# Mutating a minibinder against an anti-sigma factor antagonist

The target is an anti-sigma factor antagonist, a type of small protein that helps regulate bacterial transcription. The site is a mostly helical surface, with a hydrophobic centre bordered by polar and positively charged side chains.

Target sequence: MSFNTEERYNCVIIEFKGNVMGGPDAIELNTTLHELIDSGKKNVVVDLARVKFMNSSGLGMLIGGLTTMRNAGGDLRIANAADKIESLLIITKLITVFEHFRSLDEAVASFEKQ

Starting binder, 73 residues: MSKIDQLEQAQKDVRAAVEGGELRPVERATGNFARLFIELVFDLTLTGEERRRLWKYFYISVDLVRGFHERNQ

On the target, Leu59, Gly60, Ile63, Leu94 and Val97 form the middle of the site. Thr67, Arg70 and Asn71 lie toward one end, while Ser56 and the stretch from Ile91 to Lys93 lie toward the other. The binder covers this surface with helices 2 and 3.

Structures and outcomes alike are computed rather than measured, with each effect judged by comparing predicted interfaces. Every step mutates the working design, meaning the best variant so far, and is compared with it.

## Step 1: Positions 34, 38, 58 and 69

Ala34 to Gly, Ile38 to Leu, Phe58 to Leu and His69 to Asn together give a binder predicted to bind far more weakly. The original residues meet the target at Lys93 (Ala34), Leu94 and Val97 (Ile38), the centre around Gly60 and Ile63 (Phe58), and Ile91 (His69). The variant cannot be placed reliably. Lost packing and a helix-loosening glycine are plausible causes, but their effects cannot be separated.

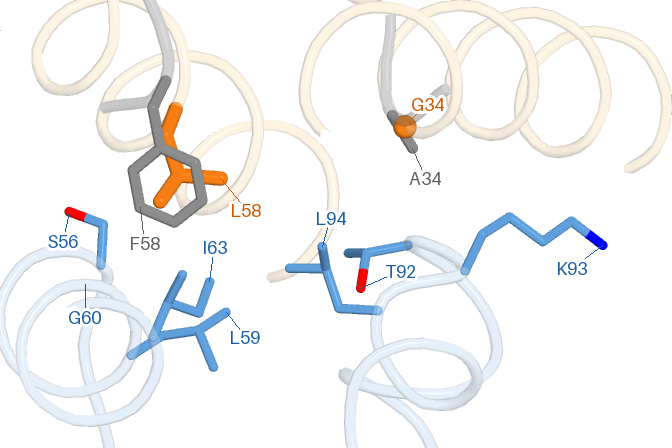
Phe58 to Leu and Ala34 to Gly, with old side chains in gray, new ones in orange and target residues, including Ile63 and Lys93, in blue. Dashes in these pictures mark polar contacts in a single prediction; the text follows the consensus of the predictions, so the two can differ.

## Step 2: Position 63

Changing Asp63 to Thr leaves predicted binding about the same, so Asp stays. Either side chain on helix 3 forms a hydrogen bond with target Ser56, which suggests that this contact needs a suitably placed oxygen more than a negative charge.

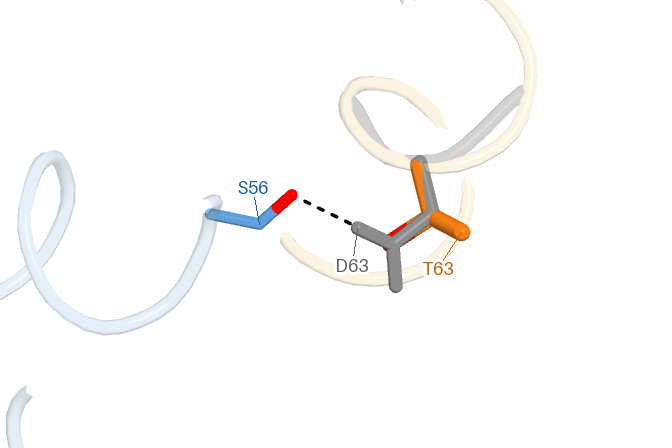
Asp63 to Thr beside target Ser56.

## Step 3: Position 27

With Glu27 to Trp, the binder is predicted to bind more tightly. The glutamate on helix 2 only grazes target Lys93, whereas tryptophan rests against it, probably because a broad ring suits the lysine's hydrocarbon stem. Further along the helix, binder Phe42 also gains contact with target Val97. Trp27 enters the working design.

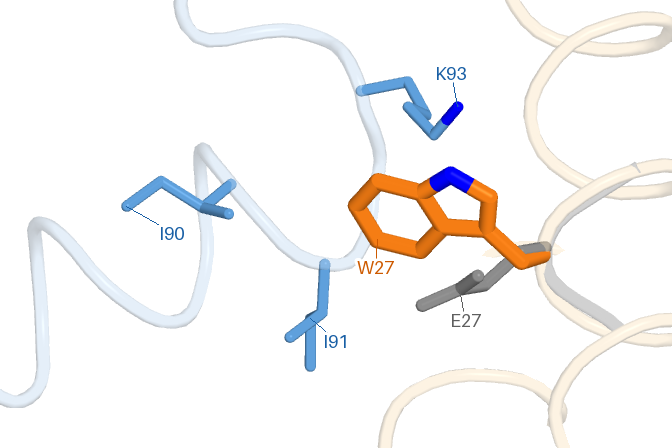
Glu27 to Trp near target Ile90, Ile91 and Lys93.

## Step 4: Positions 31, 38, 44 and 65

The combination of Gly31 to Tyr, Ile38 to Leu, Leu44 to Tyr and Val65 to Phe is predicted to bind much more weakly. Beforehand, Gly31 and Leu44 just reach target Lys93 and Asn71, Ile38 lies on Leu94 and Val97, and Val65 meets Ile91. Three new aromatic rings may crowd the interface, though there is no dependable model of the complex to show it.

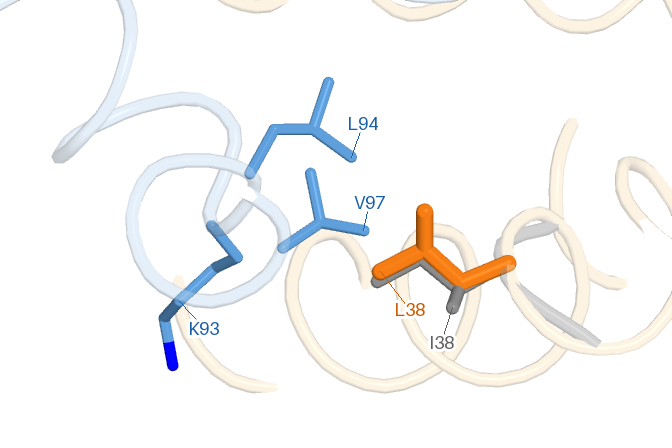
Ile38 to Leu, overlaid on the working design's pose, with target Lys93, Leu94 and Val97.

## Step 5: Position 42

Phe42 to Trp causes a large drop in predicted binding. The phenylalanine, near the end of helix 2, nestles among target Leu66, Thr67, Arg70 and Val97. With tryptophan, the binder's placement becomes uncertain. Since both residues are aromatic, the likely problem is that the larger ring does not fit.

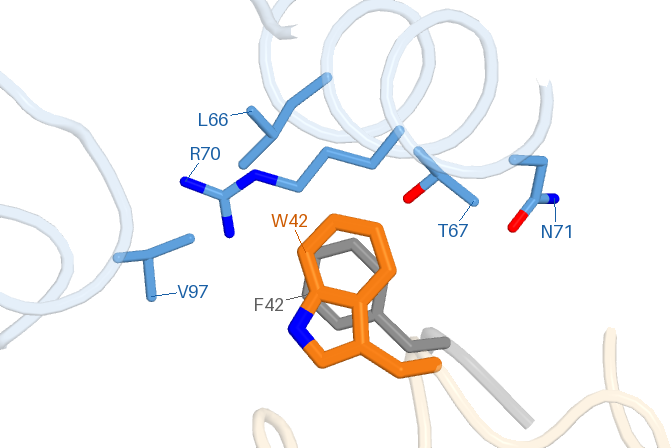
Phe42 to Trp among target Leu66, Thr67, Arg70 and Val97.

## Step 6: Positions 34, 44, 58 and 62

A variant carrying Ala34 to Trp, Leu44 to Tyr, Phe58 to Leu and Val62 to Leu is predicted to bind far more weakly. Where alanine meets only target Lys93, Trp34 adds Ile63, Leu94, Val97 and a hydrogen bond to the Thr92 backbone. However, binder Ile38 loses Leu94 and Val97, Leu58 retains only Ile63, Leu62 gives up Thr92, and Tyr44 finds no lasting partner. The tryptophan may displace existing packing while the smaller Leu58 leaves the centre underfilled. One residue gaining contacts does not guarantee a better interface.

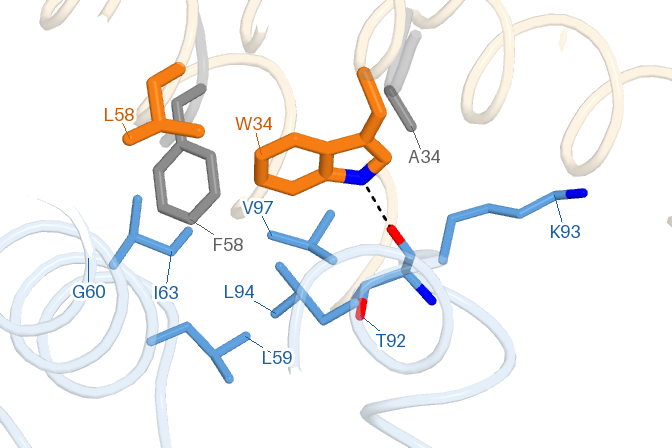
Ala34 to Trp and Phe58 to Leu, with target residues including Ile63, Thr92 and Leu94.

## Step 7: Position 30

After Thr30 to Tyr, the binder is expected to bind more weakly. Both residues sit against target Thr92 and Lys93 from helix 2, and tyrosine adds a hydrogen bond to the Thr92 backbone. On helix 3, though, Phe58 loses target Gly60 and Arg66 loses target Asn55. Accommodating the ring may shift the binder enough to outweigh the new bond.

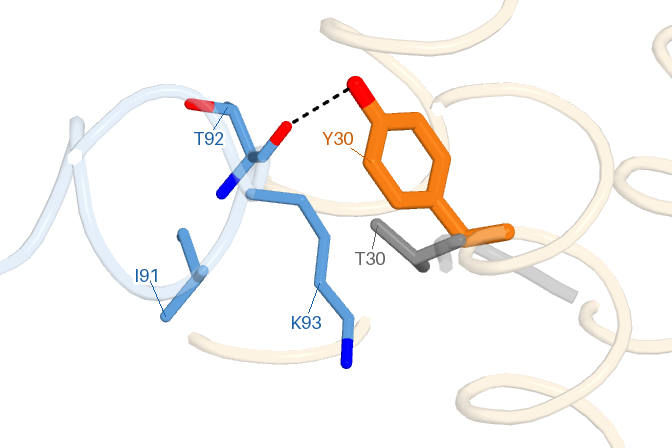
Thr30 to Tyr beside target Ile91, Thr92 and Lys93.

## Step 8: Positions 31, 37, 42 and 63

Gly31 to Asn, Phe37 to Leu, Phe42 to Tyr and Asp63 to Asn jointly make predicted binding much weaker. No trustworthy arrangement emerges. The mutations add bulk near target Lys93, shrink the side chain covering Ile63 and Leu94, bring a hydroxyl toward Leu66 and Val97, and alter the hydrogen-bond partner of Ser56. Any of these could contribute.

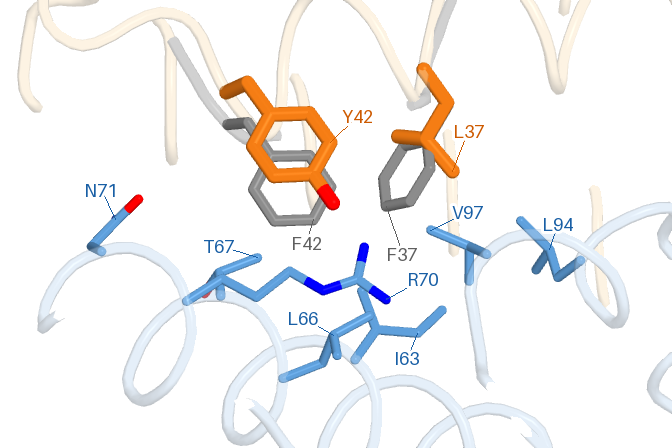
Phe42 to Tyr and Phe37 to Leu, superimposed on the working design's pose near target Ile63, Leu66, Leu94 and Val97.

## Step 9: Position 30

The Thr30 to Val variant is predicted to bind more weakly. Valine has nearly the same shape and keeps the contacts with target Thr92 and Lys93, while binder Trp27 even gains a backbone hydrogen bond to Lys93. The contacts do not explain the loss, although it hints that the threonine hydroxyl matters.

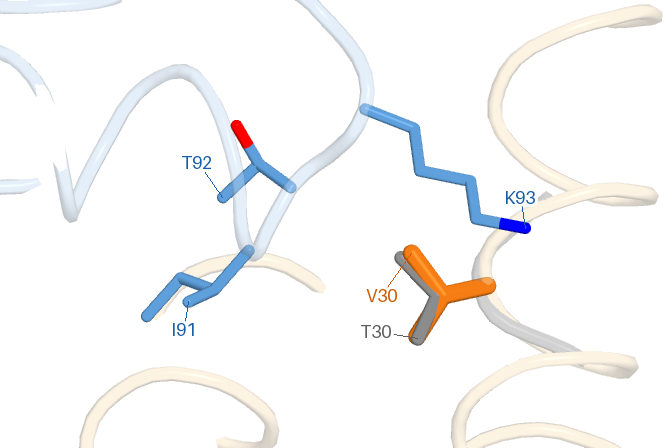
Thr30 to Val next to target Thr92 and Lys93.

## Step 10: Positions 34, 42, 44 and 63

With Ala34 to Ile, Phe42 to Tyr, Leu44 to Val and Asp63 to Lys, the design is modelled as binding far more weakly. The original residues face target Lys93, the Leu66 pocket, Asn71 and Ser56, respectively, and the new complex is too uncertain to read. Tyr42 is again a suspect, but so are the bulkier Ile34 and a long lysine replacing a short hydrogen-bond acceptor.

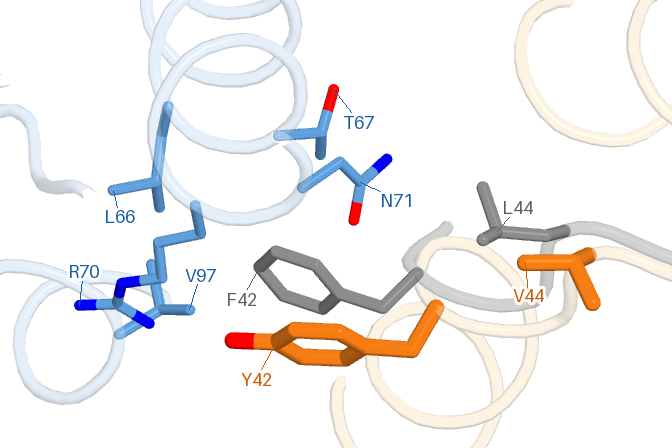
Phe42 to Tyr and Leu44 to Val, laid onto the working design's pose beside target Leu66, Arg70 and Asn71.

## Step 11: Positions 34, 38, 59 and 66

Combining Ala34 to Gly, Ile38 to Met, Tyr59 to Ala and Arg66 to Glu weakens predicted binding. Gly34 lets go of target Lys93, Met38 keeps Val97 but loses Leu94, and Ala59 scarcely reaches Ser56. Glu66 stays on target Leu88 and trades Asn55 for Ile91. Binder Phe42 also loses Leu66 and Val97, so thinner packing probably outweighs the contacts gained by binder Trp27 and Trp55.

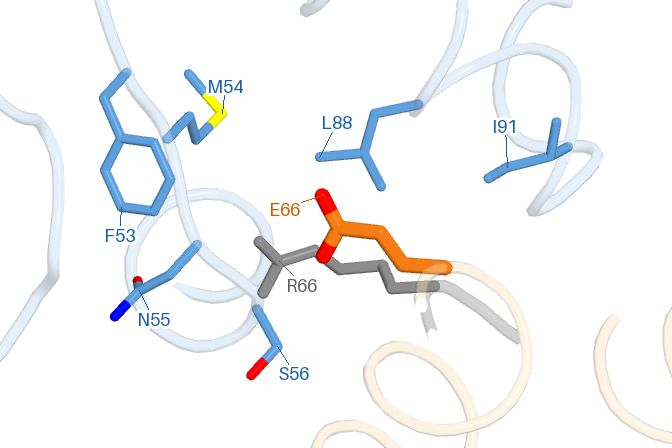
Arg66 to Glu, with target residues including Asn55, Leu88 and Ile91.

## Step 12: Position 44

Leu44 to Lys yields a binder predicted to bind more tightly. From the loop between helices 2 and 3, leucine only brushes target Asn71, while lysine settles against it. A flexible side chain with a charged tip plausibly suits this polar rim better than a hydrophobic one. The working design now carries Trp27 and Lys44.

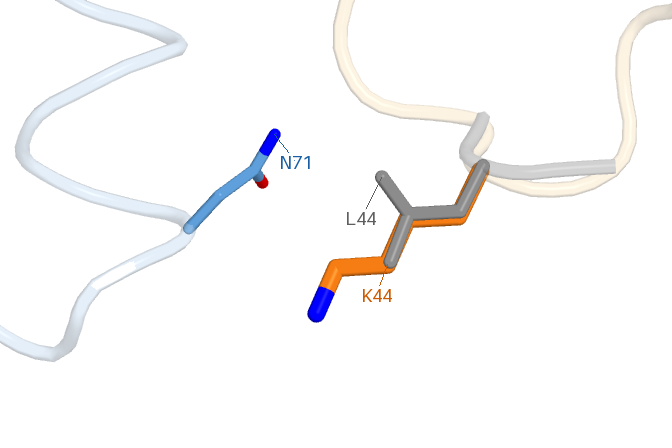
Leu44 to Lys beside target Asn71.

## Step 13: Position 30

Mutating Thr30 to Glu sharply weakens predicted binding. Threonine lies against target Thr92 and Lys93, so one might expect glutamate to form a salt bridge, yet the variant has no well-defined position on the target. Taken with tyrosine and valine, this suggests a preference for a side chain that is both compact and polar.

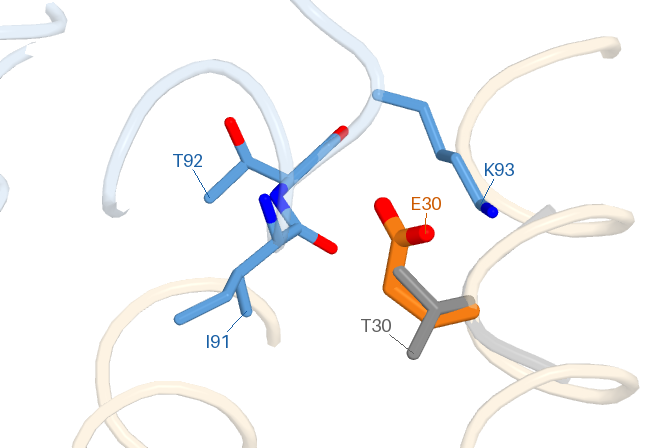
Thr30 to Glu near target Ile91, Thr92 and Lys93.

## Step 14: Position 31

With Gly31 to Pro, the design is predicted to bind more weakly. Proline makes fuller contact with target Lys93 than glycine does, but it lacks the backbone NH that helical hydrogen bonding requires. Strain in helix 2 may cost more than the contact returns.

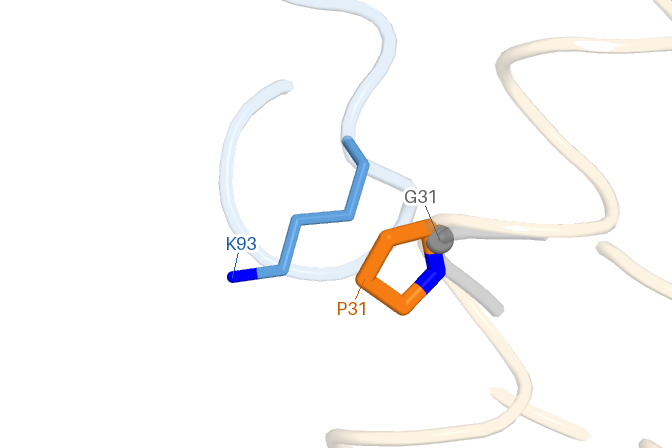
Gly31 to Pro beside target Lys93.

## Step 15: Position 42

Phe42 to Ile leaves the binder predicted to bind far more weakly. The ring's packing with target Leu66, Thr67, Arg70 and Val97 dwindles to a glancing contact with Thr67. Hydrophobicity alone appears insufficient here: isoleucine seems too short for the pocket, just as tryptophan seems too large.

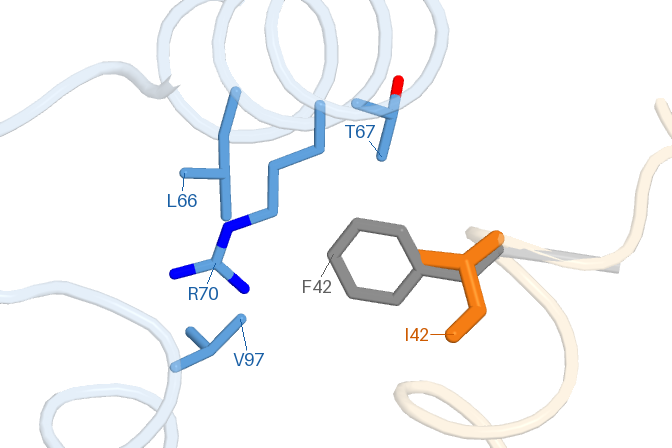
Phe42 to Ile with target Leu66, Thr67, Arg70 and Val97.

## Step 16: Position 58

On changing Phe58 to Lys, computed binding falls steeply. The helix 3 phenylalanine covers target Leu59, Gly60, Ile63 and Leu94, where the absence of a side chain on Gly60 leaves room for a ring. The variant has no reliable docking arrangement, probably because it would have to bury a charge on this nonpolar surface.

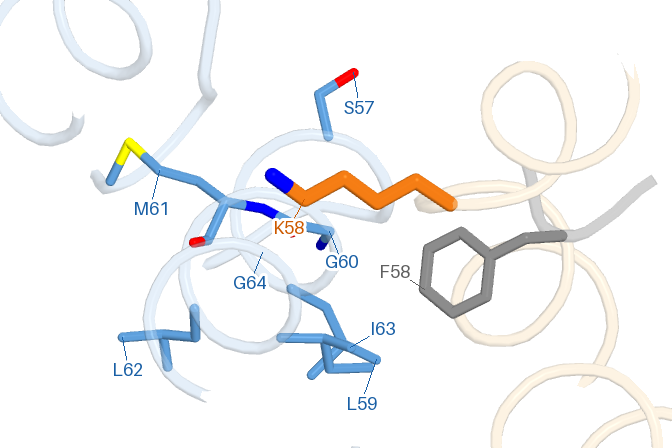
Phe58 to Lys, overlaid on the working design's pose near target Leu59, Gly60 and Ile63.

## Step 17: Position 31

Gly31 to Ser makes essentially no difference to predicted binding, and Gly is retained. Both residues only skim target Lys93. The position apparently has room for a small side chain that leaves the helical backbone intact.

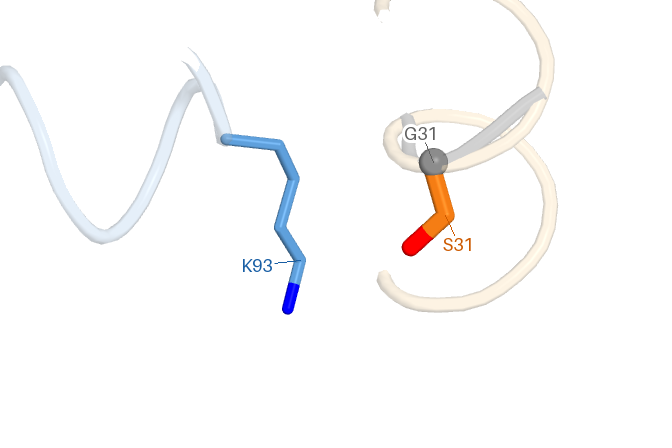
Gly31 to Ser near target Lys93.

## Step 18: Positions 27, 31, 59 and 66

Together, Trp27 to Glu, Gly31 to Ala, Tyr59 to Leu and Arg66 to Gln give a design predicted to bind more tightly, and all four are kept. On helix 3, Leu59 preserves tyrosine's contact with target Ser56 and adds Ser57. Gln66 stays against target Leu88 and adds a hydrogen bond to the Met54 backbone. Ala31, like glycine, hardly meets target Lys93, but may steady helix 2.

There are losses too: Glu27 surrenders most of the Lys93 contact, and binder Val41 and Phe58 lose target Ile63 and Leu94, respectively. No single mutation can take the credit, and the result does not show that removing Trp27 helps.

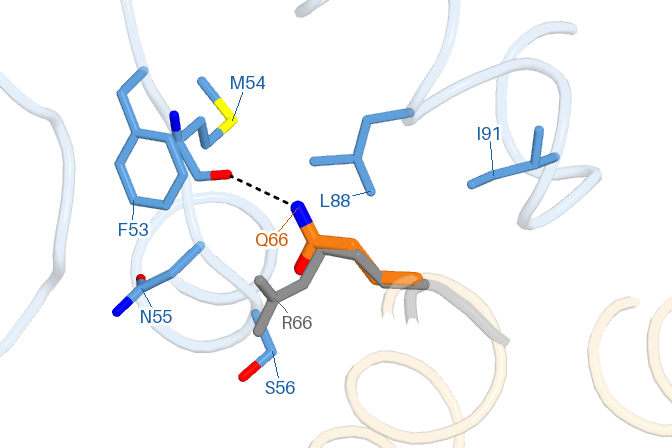
Arg66 to Gln, with target residues including Met54, Asn55 and Leu88.

## The best design

The step 18 variant ranks highest and is predicted to bind far more tightly than the start. It differs by Gly31 to Ala, Leu44 to Lys, Tyr59 to Leu and Arg66 to Gln, with position 27 back at Glu.

Final sequence: MSKIDQLEQAQKDVRAAVEGGELRPVERATANFARLFIELVFDKTLTGEERRRLWKYFLISVDLVQGFHERNQ

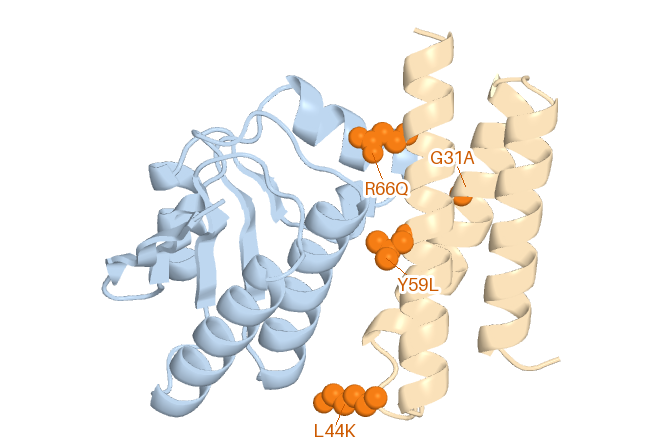
The whole final complex, with the target in pale blue, the binder in pale orange and side chains that differ from the start as orange spheres.

## What this target wants from a binder

The predictions favor a closely fitted aromatic core. Single mutations support binder Phe42 in the pocket formed by target Leu66, Thr67, Arg70 and Val97, and binder Phe58 over target Gly60 and Ile63. The binder's Ala34, Phe37, Ile38, Val41, Trp55, Val62, Val65 and His69 supply the surrounding packing, though none is tested alone.

At the rim, the predictions favor Thr30 against target Thr92 and Lys93, Lys44 beside target Asn71, and a short hydrogen-bonding residue, Asp or Thr, at binder position 63 for target Ser56. Ala31, Leu59 and Gln66 are supported only as part of a group. Trp27 helps as a single mutation, but the best design does without it.

On the binder, the changes to avoid are resizing Phe42, putting a charge at position 58, introducing proline at position 31, and making Thr30 bulkier, nonpolar or acidic. An added contact is worth weighing against the packing and helix geometry it may disturb.